# Substitutions at the interface of a nanobody and a PemK/MazF family toxin

The starting design is a 113-residue nanobody (VHH) modelled against a type II toxin-antitoxin system PemK/MazF family toxin from a Marinimicrobia bacterium. All three of its CDR loops sit against a helical stretch near the toxin's C-terminus.

Target sequence: MNCNRWDVVLVKYPFTDPHTIKKRPALVLSTHSIGNNGYAIIMMITTSKATGRNYGDYQLKNWKEAGLLKPSTVKMRFATVNTDIIIKKIGQLQRKDISFLKDIITSFIAH

Starting binder sequence: QVQLQESGGGLVQAGGSLRLSCAASGNPFLLRIMGWYRQAPGKEREFVAAIPSEGITRYADSVKGRFTISRDNAKNTVYLQMNSLKPEDTAVYYCASGLGRYWGQGTQVTVSS

Predicted starting complex, target first:
């Protein structure tokens, strides 16, 4: 699966269950290759009705334009995954959300 | 860590204008996204406006079209231009960084009818 930074994708979940039929949205931050294997660094996306506001949570302004069906929040939950668990691209973040999220990620890591 | 110092608050008649300033210093990675929040007596602090290091600013619906956030990166200063002020805008205004983790001491804005 080819994907690009800021793509919104569906991923198999949990990542450690090769037989899972569960799917979750995630945000692609970067991709890289090691040998013939593709990897992506992703961030988990939840609905904004999910409980608990954690430091760094970012409510997407343009969630519909990004391909999501409900108001959604990008969590500061990072993972490196093999791209074979990425099922499909469903959209891409919009410019306003990208601008804020870049600075939020930076502040979260510097915290 | 960061240091934030607000200024420019005061008493103003409804319909008037004020410009708040926030002088900022400290860890530059914590100063990339900056914002303003406000707190009226007996209420929780609420979001007013935010500005990323580059890109489009964001506003609370209650202030859109009346307030403008801007920044001068050379001076490490963030501004809030407040126009068409209403009594409902009366609050202590706080400059914030680090996703709201670091706050200044606040500046009082009072809008009289």
């Amino acid at each position: 699966m080819n994907c690009n930074r800021w793509d919104v994708v569906l991923v198999k979940y949990p990542f450690t269950d090769p037989h899972t039929i569960k799917k979750r949205p995630a945000l692609v931050l970067s991709t890289h290759s090691i040998g013939n294997n593709g990897y992506a660094i992703i961030m988990m996306i939840t609905t904004s009705k999910a409980t608990g506001r954690n430091y760094g949570d970012y409510q997407l302004k343009n969630w519909k334009e990004a391909g999501l069906l409900k108001p959604s929040t990008v969590k500061m939950r990072f993972a490196t995954v093999n791209t074979d668990i990425i099922i499909k691209k469903i959209g891409q973040l919009q410019r306003k959300d990208i601008s804020f999220l870049k600075d939020i990620i930076t502040s979260f890591i510097a915290h | 860590q960061v240091q934030l110092q607000e200024s420019g608050g005061g008493l103003v008649q409804a319909g008037g204008s004020l410009r708040l300033s926030c002088a900022a210093s400290g860890n530059p990675f914590l100063l990339r996204i900056m914002g303003w929040y406000r707190q009226a007596p007996g209420k929780e602090r609420e979001f007013v406006a935010a500005i990323p290091s580059e890109g489009i600013t964001r506003y609370a619906d209650s202030v859109k079209g009346r307030f403008t956030i801007s920044r001068d990166n050379a001076k490490n200063t963030v501004y809030l231009q407040m126009n068409s002020l209403k009594p409902e805008d009366t609050a202590v205004y706080y400059c914030a960084s680090g996703l709201g983790r670091y706050w200044g001491q606040g500046t009082q804005v009072t809008v009289s009818s």

Numbering runs sequentially along each chain and follows no antibody scheme. In CDR1, Phe29 and Leu30 lie against target Ala110, Arg32 forms a salt bridge with target Asp103, and Ile33 meets target Phe100. CDR2 covers the target from Arg95 to Asp103, while CDR3 reaches target Tyr55, Ile104, Ser107 and His111.

All structures and binding outcomes here are computed predictions, not measurements. Each design is built on and compared with the template, meaning the best design up to that point.

## 1. Design S53K/R58I

Carrying S53K/R58I, the nanobody is predicted to bind more weakly than the template. In the template, Ser53 hydrogen-bonds to target Asp103 through backbone and side chain, and Arg58 rests against target Lys96 and Phe100. The variant cannot be placed reliably, so its contacts are unknown, and the loss cannot be assigned to either substitution.

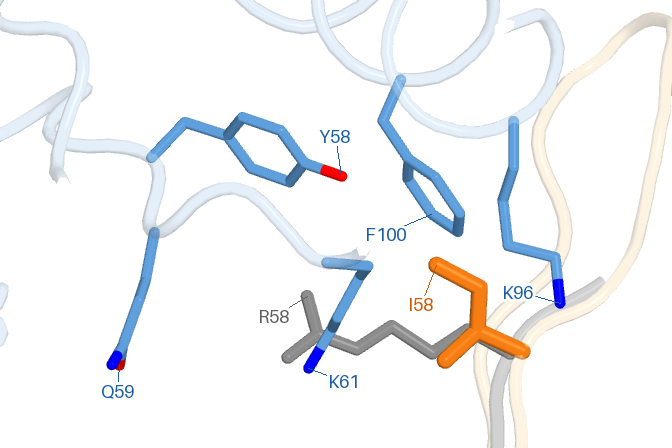
R58I near target Lys96 and Phe100, with the old side chain in gray, the new one in orange and target residues in blue. Dashes in these pictures mark polar contacts in a single prediction; the description keeps to bonds found in a majority of the models.

## 2. Design I33H/R58F

For I33H/R58F, the predicted binding outlook is negative. Binder Ile33 originally lies against target Phe100 and Asp103, with Arg58 also touching Phe100. No dependable pose emerges for the variant. A polar imidazole may suit this aromatic surface less well than isoleucine, though the replacement of Arg58 could equally be responsible.

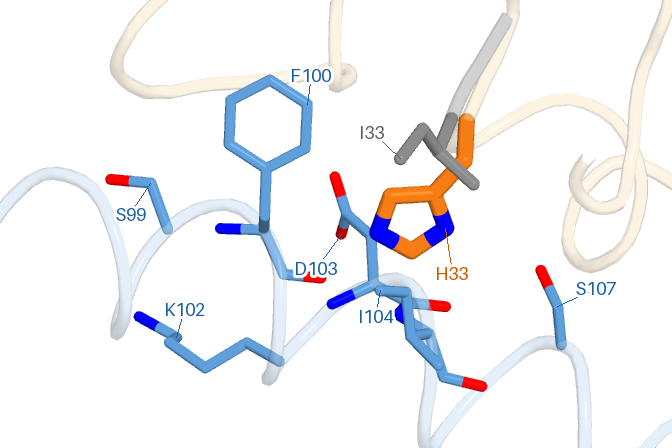
I33H laid onto the template's pose, near target Phe100, Asp103 and Ile104.

## 3. Design E54I

Once E54I is introduced, binding is expected to decrease relative to the template. Glu54 in CDR2 only grazes target Ser99 and Asp103, and the variant's placement is uncertain, so the contacts do not explain the loss. A hydrophobic, β-branched residue may be a poor fit for the loop itself.

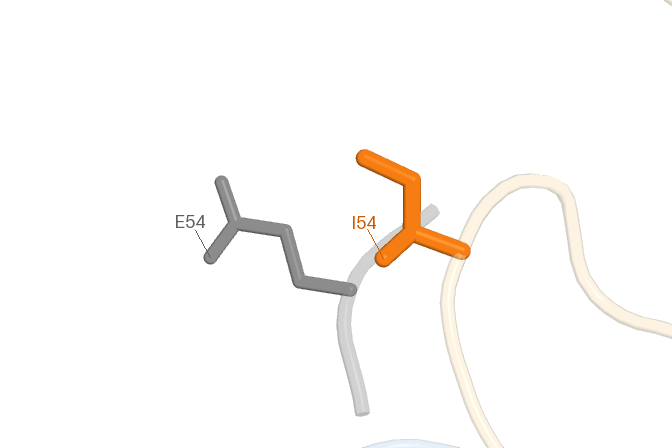
E54I, with no target residue close enough to be drawn.

## 4. Design T57N/R101G

With T57N/R101G, the nanobody is modelled as a weaker binder than the template. Binder Thr57 hardly reaches the target, whereas Arg101 in CDR3 leans on target Tyr55 and hydrogen-bonds to His111. The variant has no reliable pose. Removing the arginine side chain seems the likelier cause, but it is not tested alone.

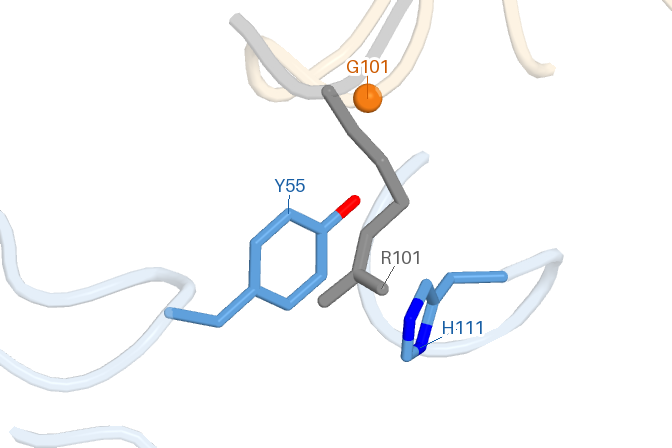
R101G laid onto the template's pose, beside target Tyr55 and His111.

## 5. Design I56D/T57Q

The computed binding outlook for I56D/T57Q is positive. In CDR2, Ile56 lies against target Arg95 and Lys96, and Asp56 keeps the Lys96 contact. Gln57, like the threonine, only brushes target Lys96 and Phe100. Elsewhere, binder Ile33 gains contact with target Ile104, and binder Arg58 hydrogen-bonds to the backbone of target Gln59. A carboxylate plausibly suits this basic patch, although the substitutions are not separated. Both enter the template.

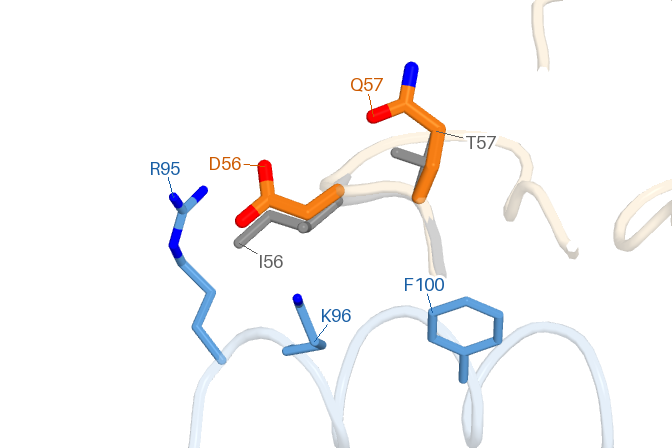
I56D/T57Q with target Arg95, Lys96 and Phe100.

## 6. Design P52L

Once P52L is made, binding is expected to fall sharply relative to the template. Pro52 in CDR2 sits against target Ser99 and Phe100, and the leucine variant finds no convincing position on the target. The longer side chain may crowd the helix or distort the binder loop.

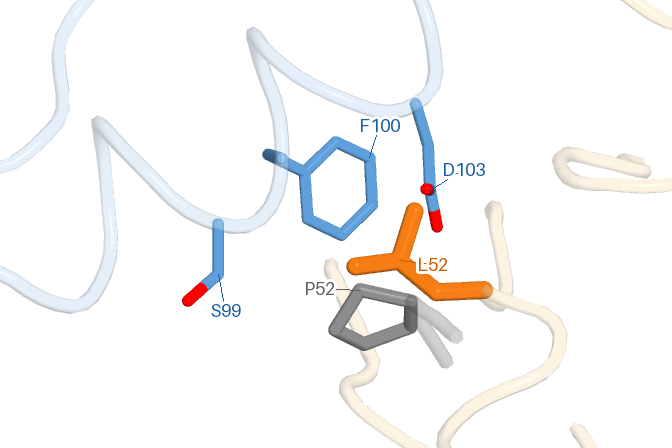
P52L with target Ser99, Phe100 and Asp103.

## 7. Design R32E/R58P

Carrying R32E/R58P, the nanobody is predicted to bind far more weakly than the template. Binder Arg32 normally pairs with target Asp103, while Arg58 engages target Gln59, Lys61 and Phe100. The new contacts cannot be established. Glutamate would turn charge attraction into repulsion, and proline would give up the arginine's hydrogen bond and constrain the backbone, so either could contribute.

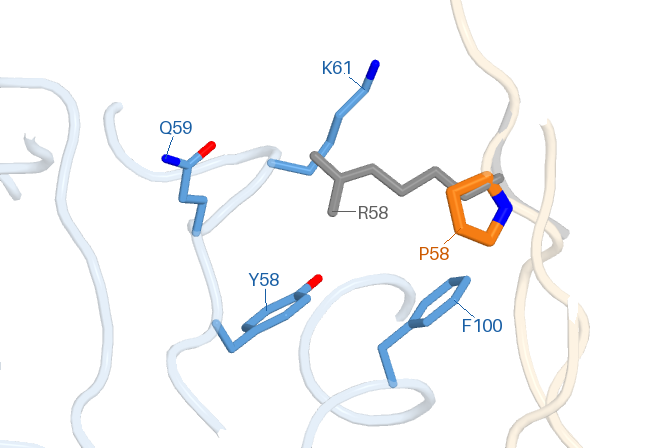
R58P laid onto the template's pose, near target Tyr58, Gln59, Lys61 and Phe100.

## 8. Design R58T/L99F

For R58T/L99F, the predicted binding outlook is neutral. Binder Thr58 still touches target Phe100 but loses the arginine's contacts with Gln59 and Lys61. In CDR3, Leu99 meets only target Ile104, whereas Phe99 also reaches Tyr55, Gly56, Ser107 and Phe108. A gain at one site may offset a loss at the other, and neither substitution is kept.

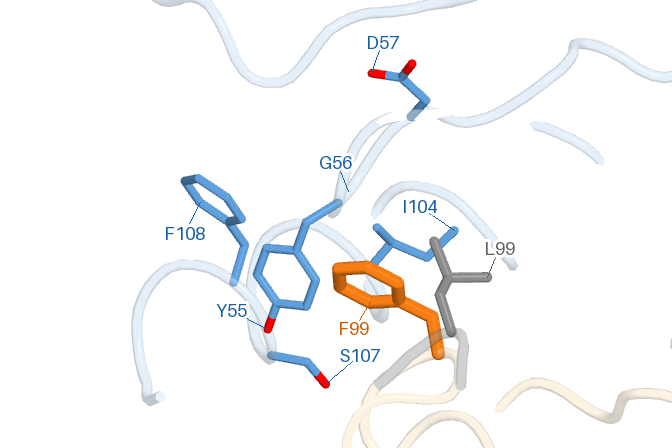
L99F with target Tyr55, Gly56, Ile104, Ser107 and Phe108.

## 9. Design R101Y

Once R101Y is introduced, binding is expected to increase relative to the template. Binder Arg101 touches target Tyr55 and hydrogen-bonds to His111, whereas Tyr101 lies against target Ser107, Phe108 and His111. The ring probably suits this partly aromatic surface well enough to outweigh the lost hydrogen bond and a lost contact between binder Phe29 and target Ala110. R101Y joins the template.

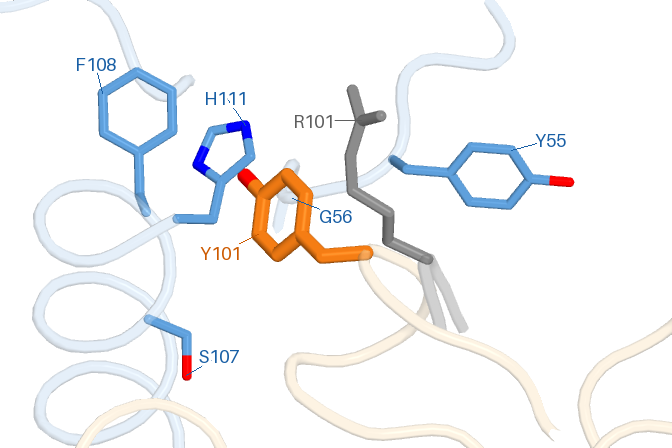
R101Y with target Tyr55, Ser107, Phe108 and His111.

## 10. Design S53T

With S53T, the nanobody is modelled as a much weaker binder than the template. Binder Ser53 holds target Asp103 through its backbone and hydroxyl. Threonine retains a hydroxyl, yet the variant cannot be positioned with confidence, which suggests that there is little room for an added methyl group.

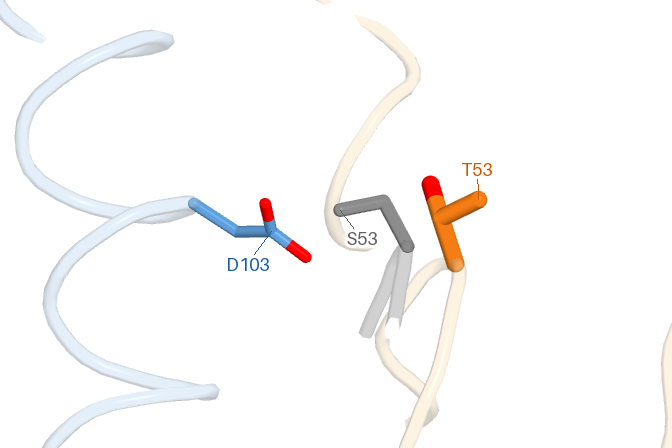
S53T beside target Asp103.

## 11. Design L30I

The computed binding outlook for L30I is neutral. Leu30 in CDR1 rests on target Ser107, Ala110 and His111. Ile30 keeps the Ala110 and His111 contacts and meets Ser107 through a backbone hydrogen bond. Either aliphatic shape appears to fit, and the template retains leucine.

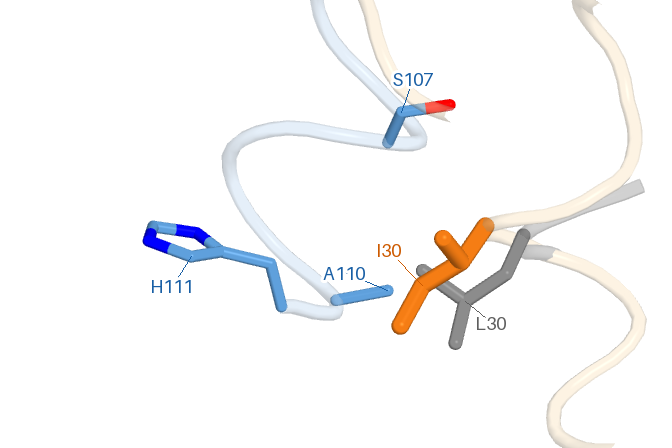
L30I with target Ser107, Ala110 and His111.

## 12. Design S53R

Once S53R is made, binding is expected to drop steeply relative to the template. The serine hydroxyl that bonds to target Asp103 is gone, and no trustworthy pose results. Arginine complements aspartate in charge, but its bulk probably matters more here, consistent with the threonine and lysine variants.

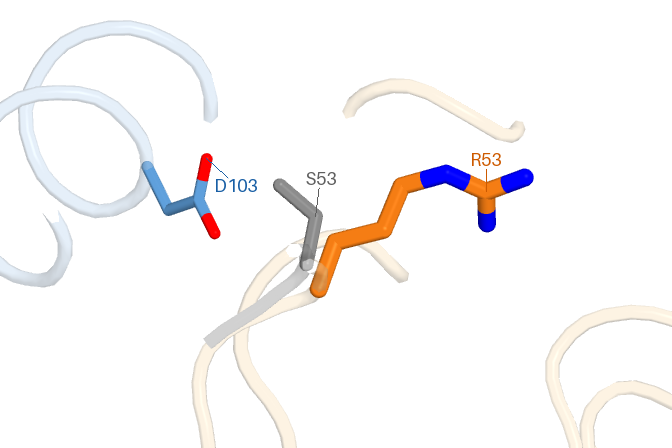
S53R beside target Asp103.

## 13. Design S53A

Carrying S53A, the nanobody is predicted to bind about as well as the template. Ala53 loses the side-chain hydrogen bond to target Asp103 but preserves the backbone one. This implies that small size matters more than the hydroxyl. Serine stays in the template.

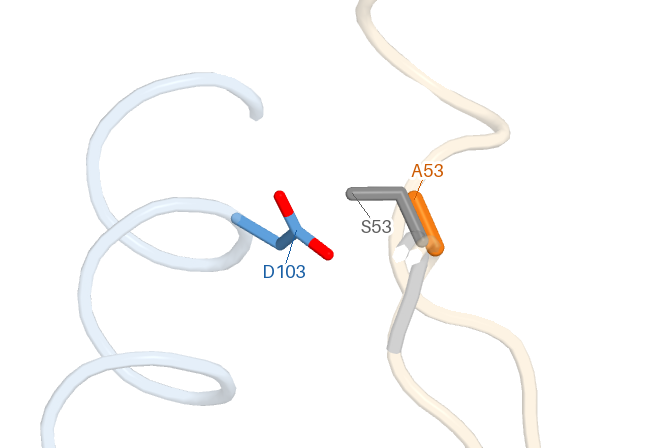
S53A beside target Asp103.

## 14. Design R32S

For R32S, the predicted binding outlook is strongly negative. Binder Arg32 lies along target Thr106 and forms the salt bridge with Asp103. Serine offers neither the reach nor the charge, and the variant has no well-defined pose. Because this substitution is made alone, it points directly to the arginine's importance.

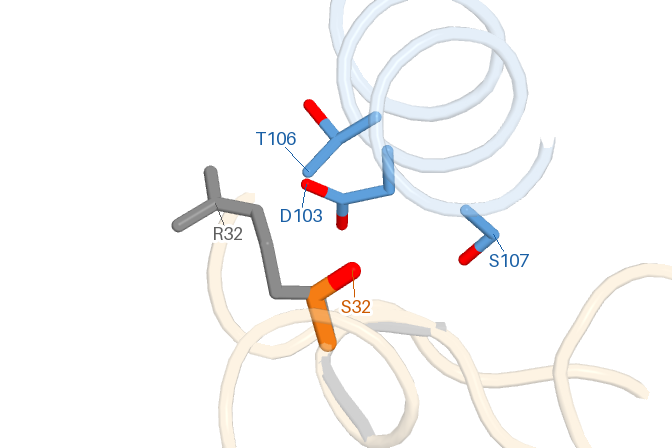
R32S laid onto the template's pose, near target Asp103, Thr106 and Ser107.

## 15. Design E54M/G55K

Once E54M/G55K is introduced, binding is expected to decrease greatly relative to the template. Binder Glu54 skims target Ser99 and Asp103, and Gly55 skims target Arg95 and Ser99. These marginal contacts do not explain the loss, and the variant's pose is unresolved. Lysine might be repelled by target Arg95, or the loop might depend on the glycine or glutamate.

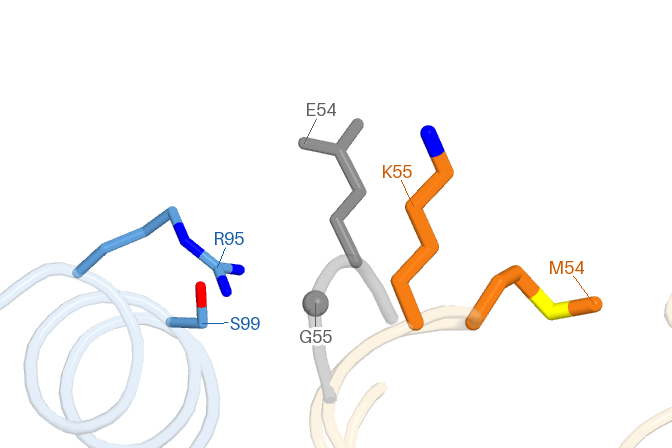
E54M/G55K laid onto the template's pose, near target Arg95 and Ser99.

## 16. Design F29L/P52S

With F29L/P52S, the nanobody is modelled as a far stronger binder than the template. Binder Phe29 touches only target Thr106, whereas Leu29 adds Ala110 and a backbone hydrogen bond to Ser107. Binder Ser52 keeps proline's contact with target Phe100 and now hydrogen-bonds to Ser99.

Binder Glu54 and Asp56 also gain hydrogen bonds to target Ser99, and Asp56 meets target Phe100 as binder Ala50 leaves it. Serine may let CDR2 settle around Ser99, but neither substitution is tested alone. Both are carried forward.

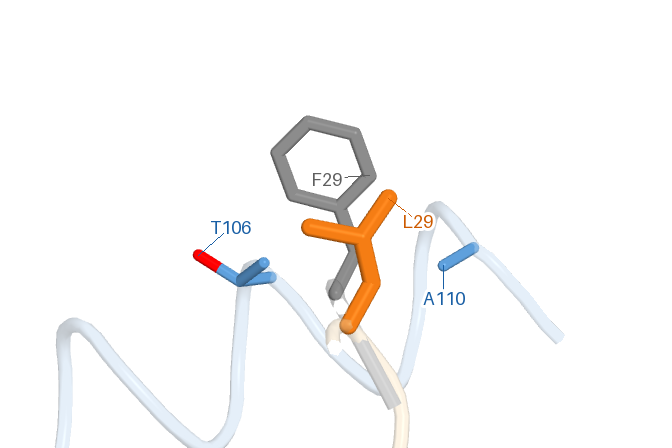
F29L with target Thr106 and Ala110.

## 17. Design L99F/Y101R

The computed binding outlook for L99F/Y101R is neutral. Binder Phe99 keeps leucine's contact with target Ile104 and adds target Gly56 and Tyr58. Binder Tyr101 lies on target Tyr55 and His111 in this template, while the restored arginine touches and hydrogen-bonds to His111 alone. The changes may cancel, and the template is unchanged.

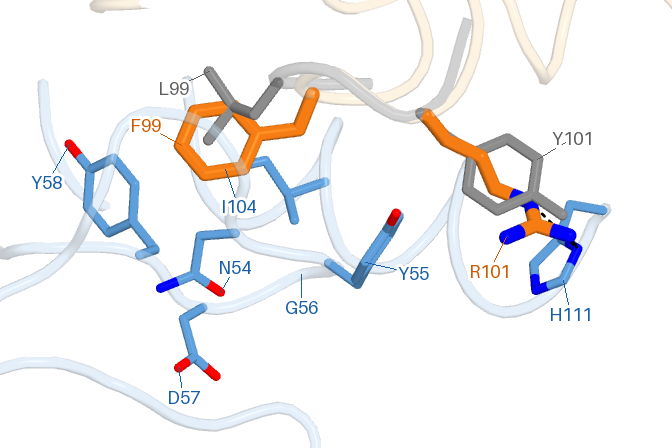
L99F/Y101R with target Tyr55, Gly56, Tyr58, Ile104 and His111.

## 18. Design L29W/L99Q

Once L29W/L99Q is made, binding is expected to stay level with the template. Binder Trp29 reproduces leucine's contacts with target Thr106, Ser107 and Ala110. Gln99 still touches target Ile104 and adds a hydrogen bond to the backbone of target Asp57. Binder Glu54 gains a salt bridge with target Lys102, but binder Arg58 loses target Tyr58 and Lys61. Both substituted sites seem tolerant, though neither change is kept.

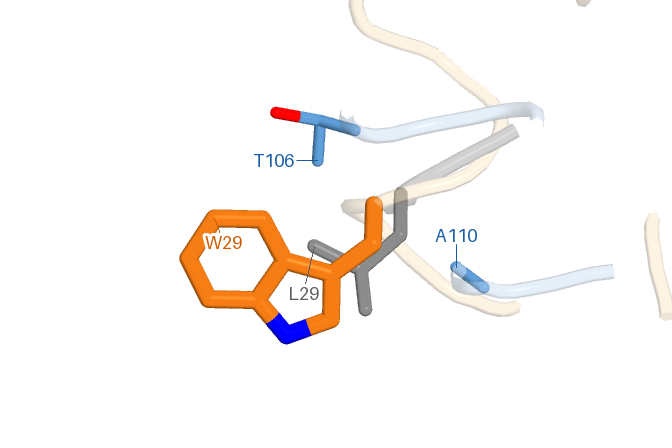
L29W with target Thr106 and Ala110.

## 19. Design L29R

Carrying L29R, the nanobody is predicted to bind more weakly than the template. Arg29 keeps the contacts with target Thr106, Ser107 and Ala110, binder Glu54 gains a salt bridge with target Lys102, and binder Leu99 reaches target Gly56. The contacts therefore do not account for the decline. A charged group may be costly on a patch that accepts hydrophobic side chains.

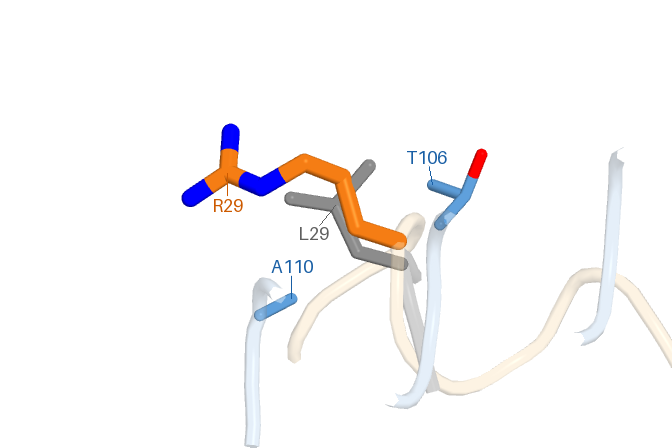
L29R with target Thr106 and Ala110.

## The final design and what the target favors

The best design overall is design 16, which carries F29L/P52S/I56D/T57Q/R101Y. It is predicted to bind far better than the starting nanobody, and its interface is modelled with confidence.

Final binder sequence: QVQLQESGGGLVQAGGSLRLSCAASGNPLLLRIMGWYRQAPGKEREFVAAISSEGDQRYADSVKGRFTISRDNAKNTVYLQMNSLKPEDTAVYYCASGLGYYWGQGTQVTVSS

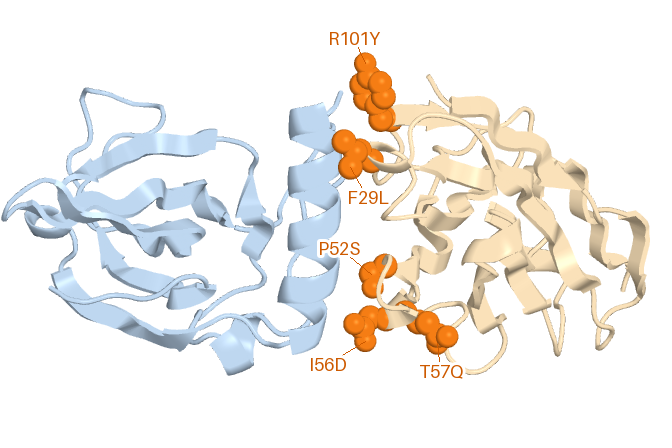
The whole final complex, with the target in pale blue, the binder in pale orange and side chains that differ from the start as orange spheres.

The predictions favor a binder anchored on target Asp103, with arginine at position 32 for the salt bridge and serine or alanine at 53 for a close backbone hydrogen bond. Nearby, binder Ile33 covers target Phe100 and Ile104. In CDR2, the favored combination is polar: Ser52, Glu54 and Asp56 hydrogen-bond to target Ser99, Asp56 pairs with target Arg95, and Arg58 reaches target Tyr58, Gln59 and Lys61. The support for Ser52 and Asp56 comes from paired substitutions.

Toward target Ala110 and His111, the predictions favor hydrophobic side chains at binder positions 29 and 30 and tyrosine at 101. Binder position 99 appears more permissive, accepting phenylalanine or glutamine in the combinations tried.

They disfavor removing Arg32, enlarging residue 53, and placing leucine at 52, a hydrophobic residue at 54 or arginine at 29. Extra contacts alone do not ensure better predicted binding, and around target Asp103 a side chain's size appears to count as much as its charge.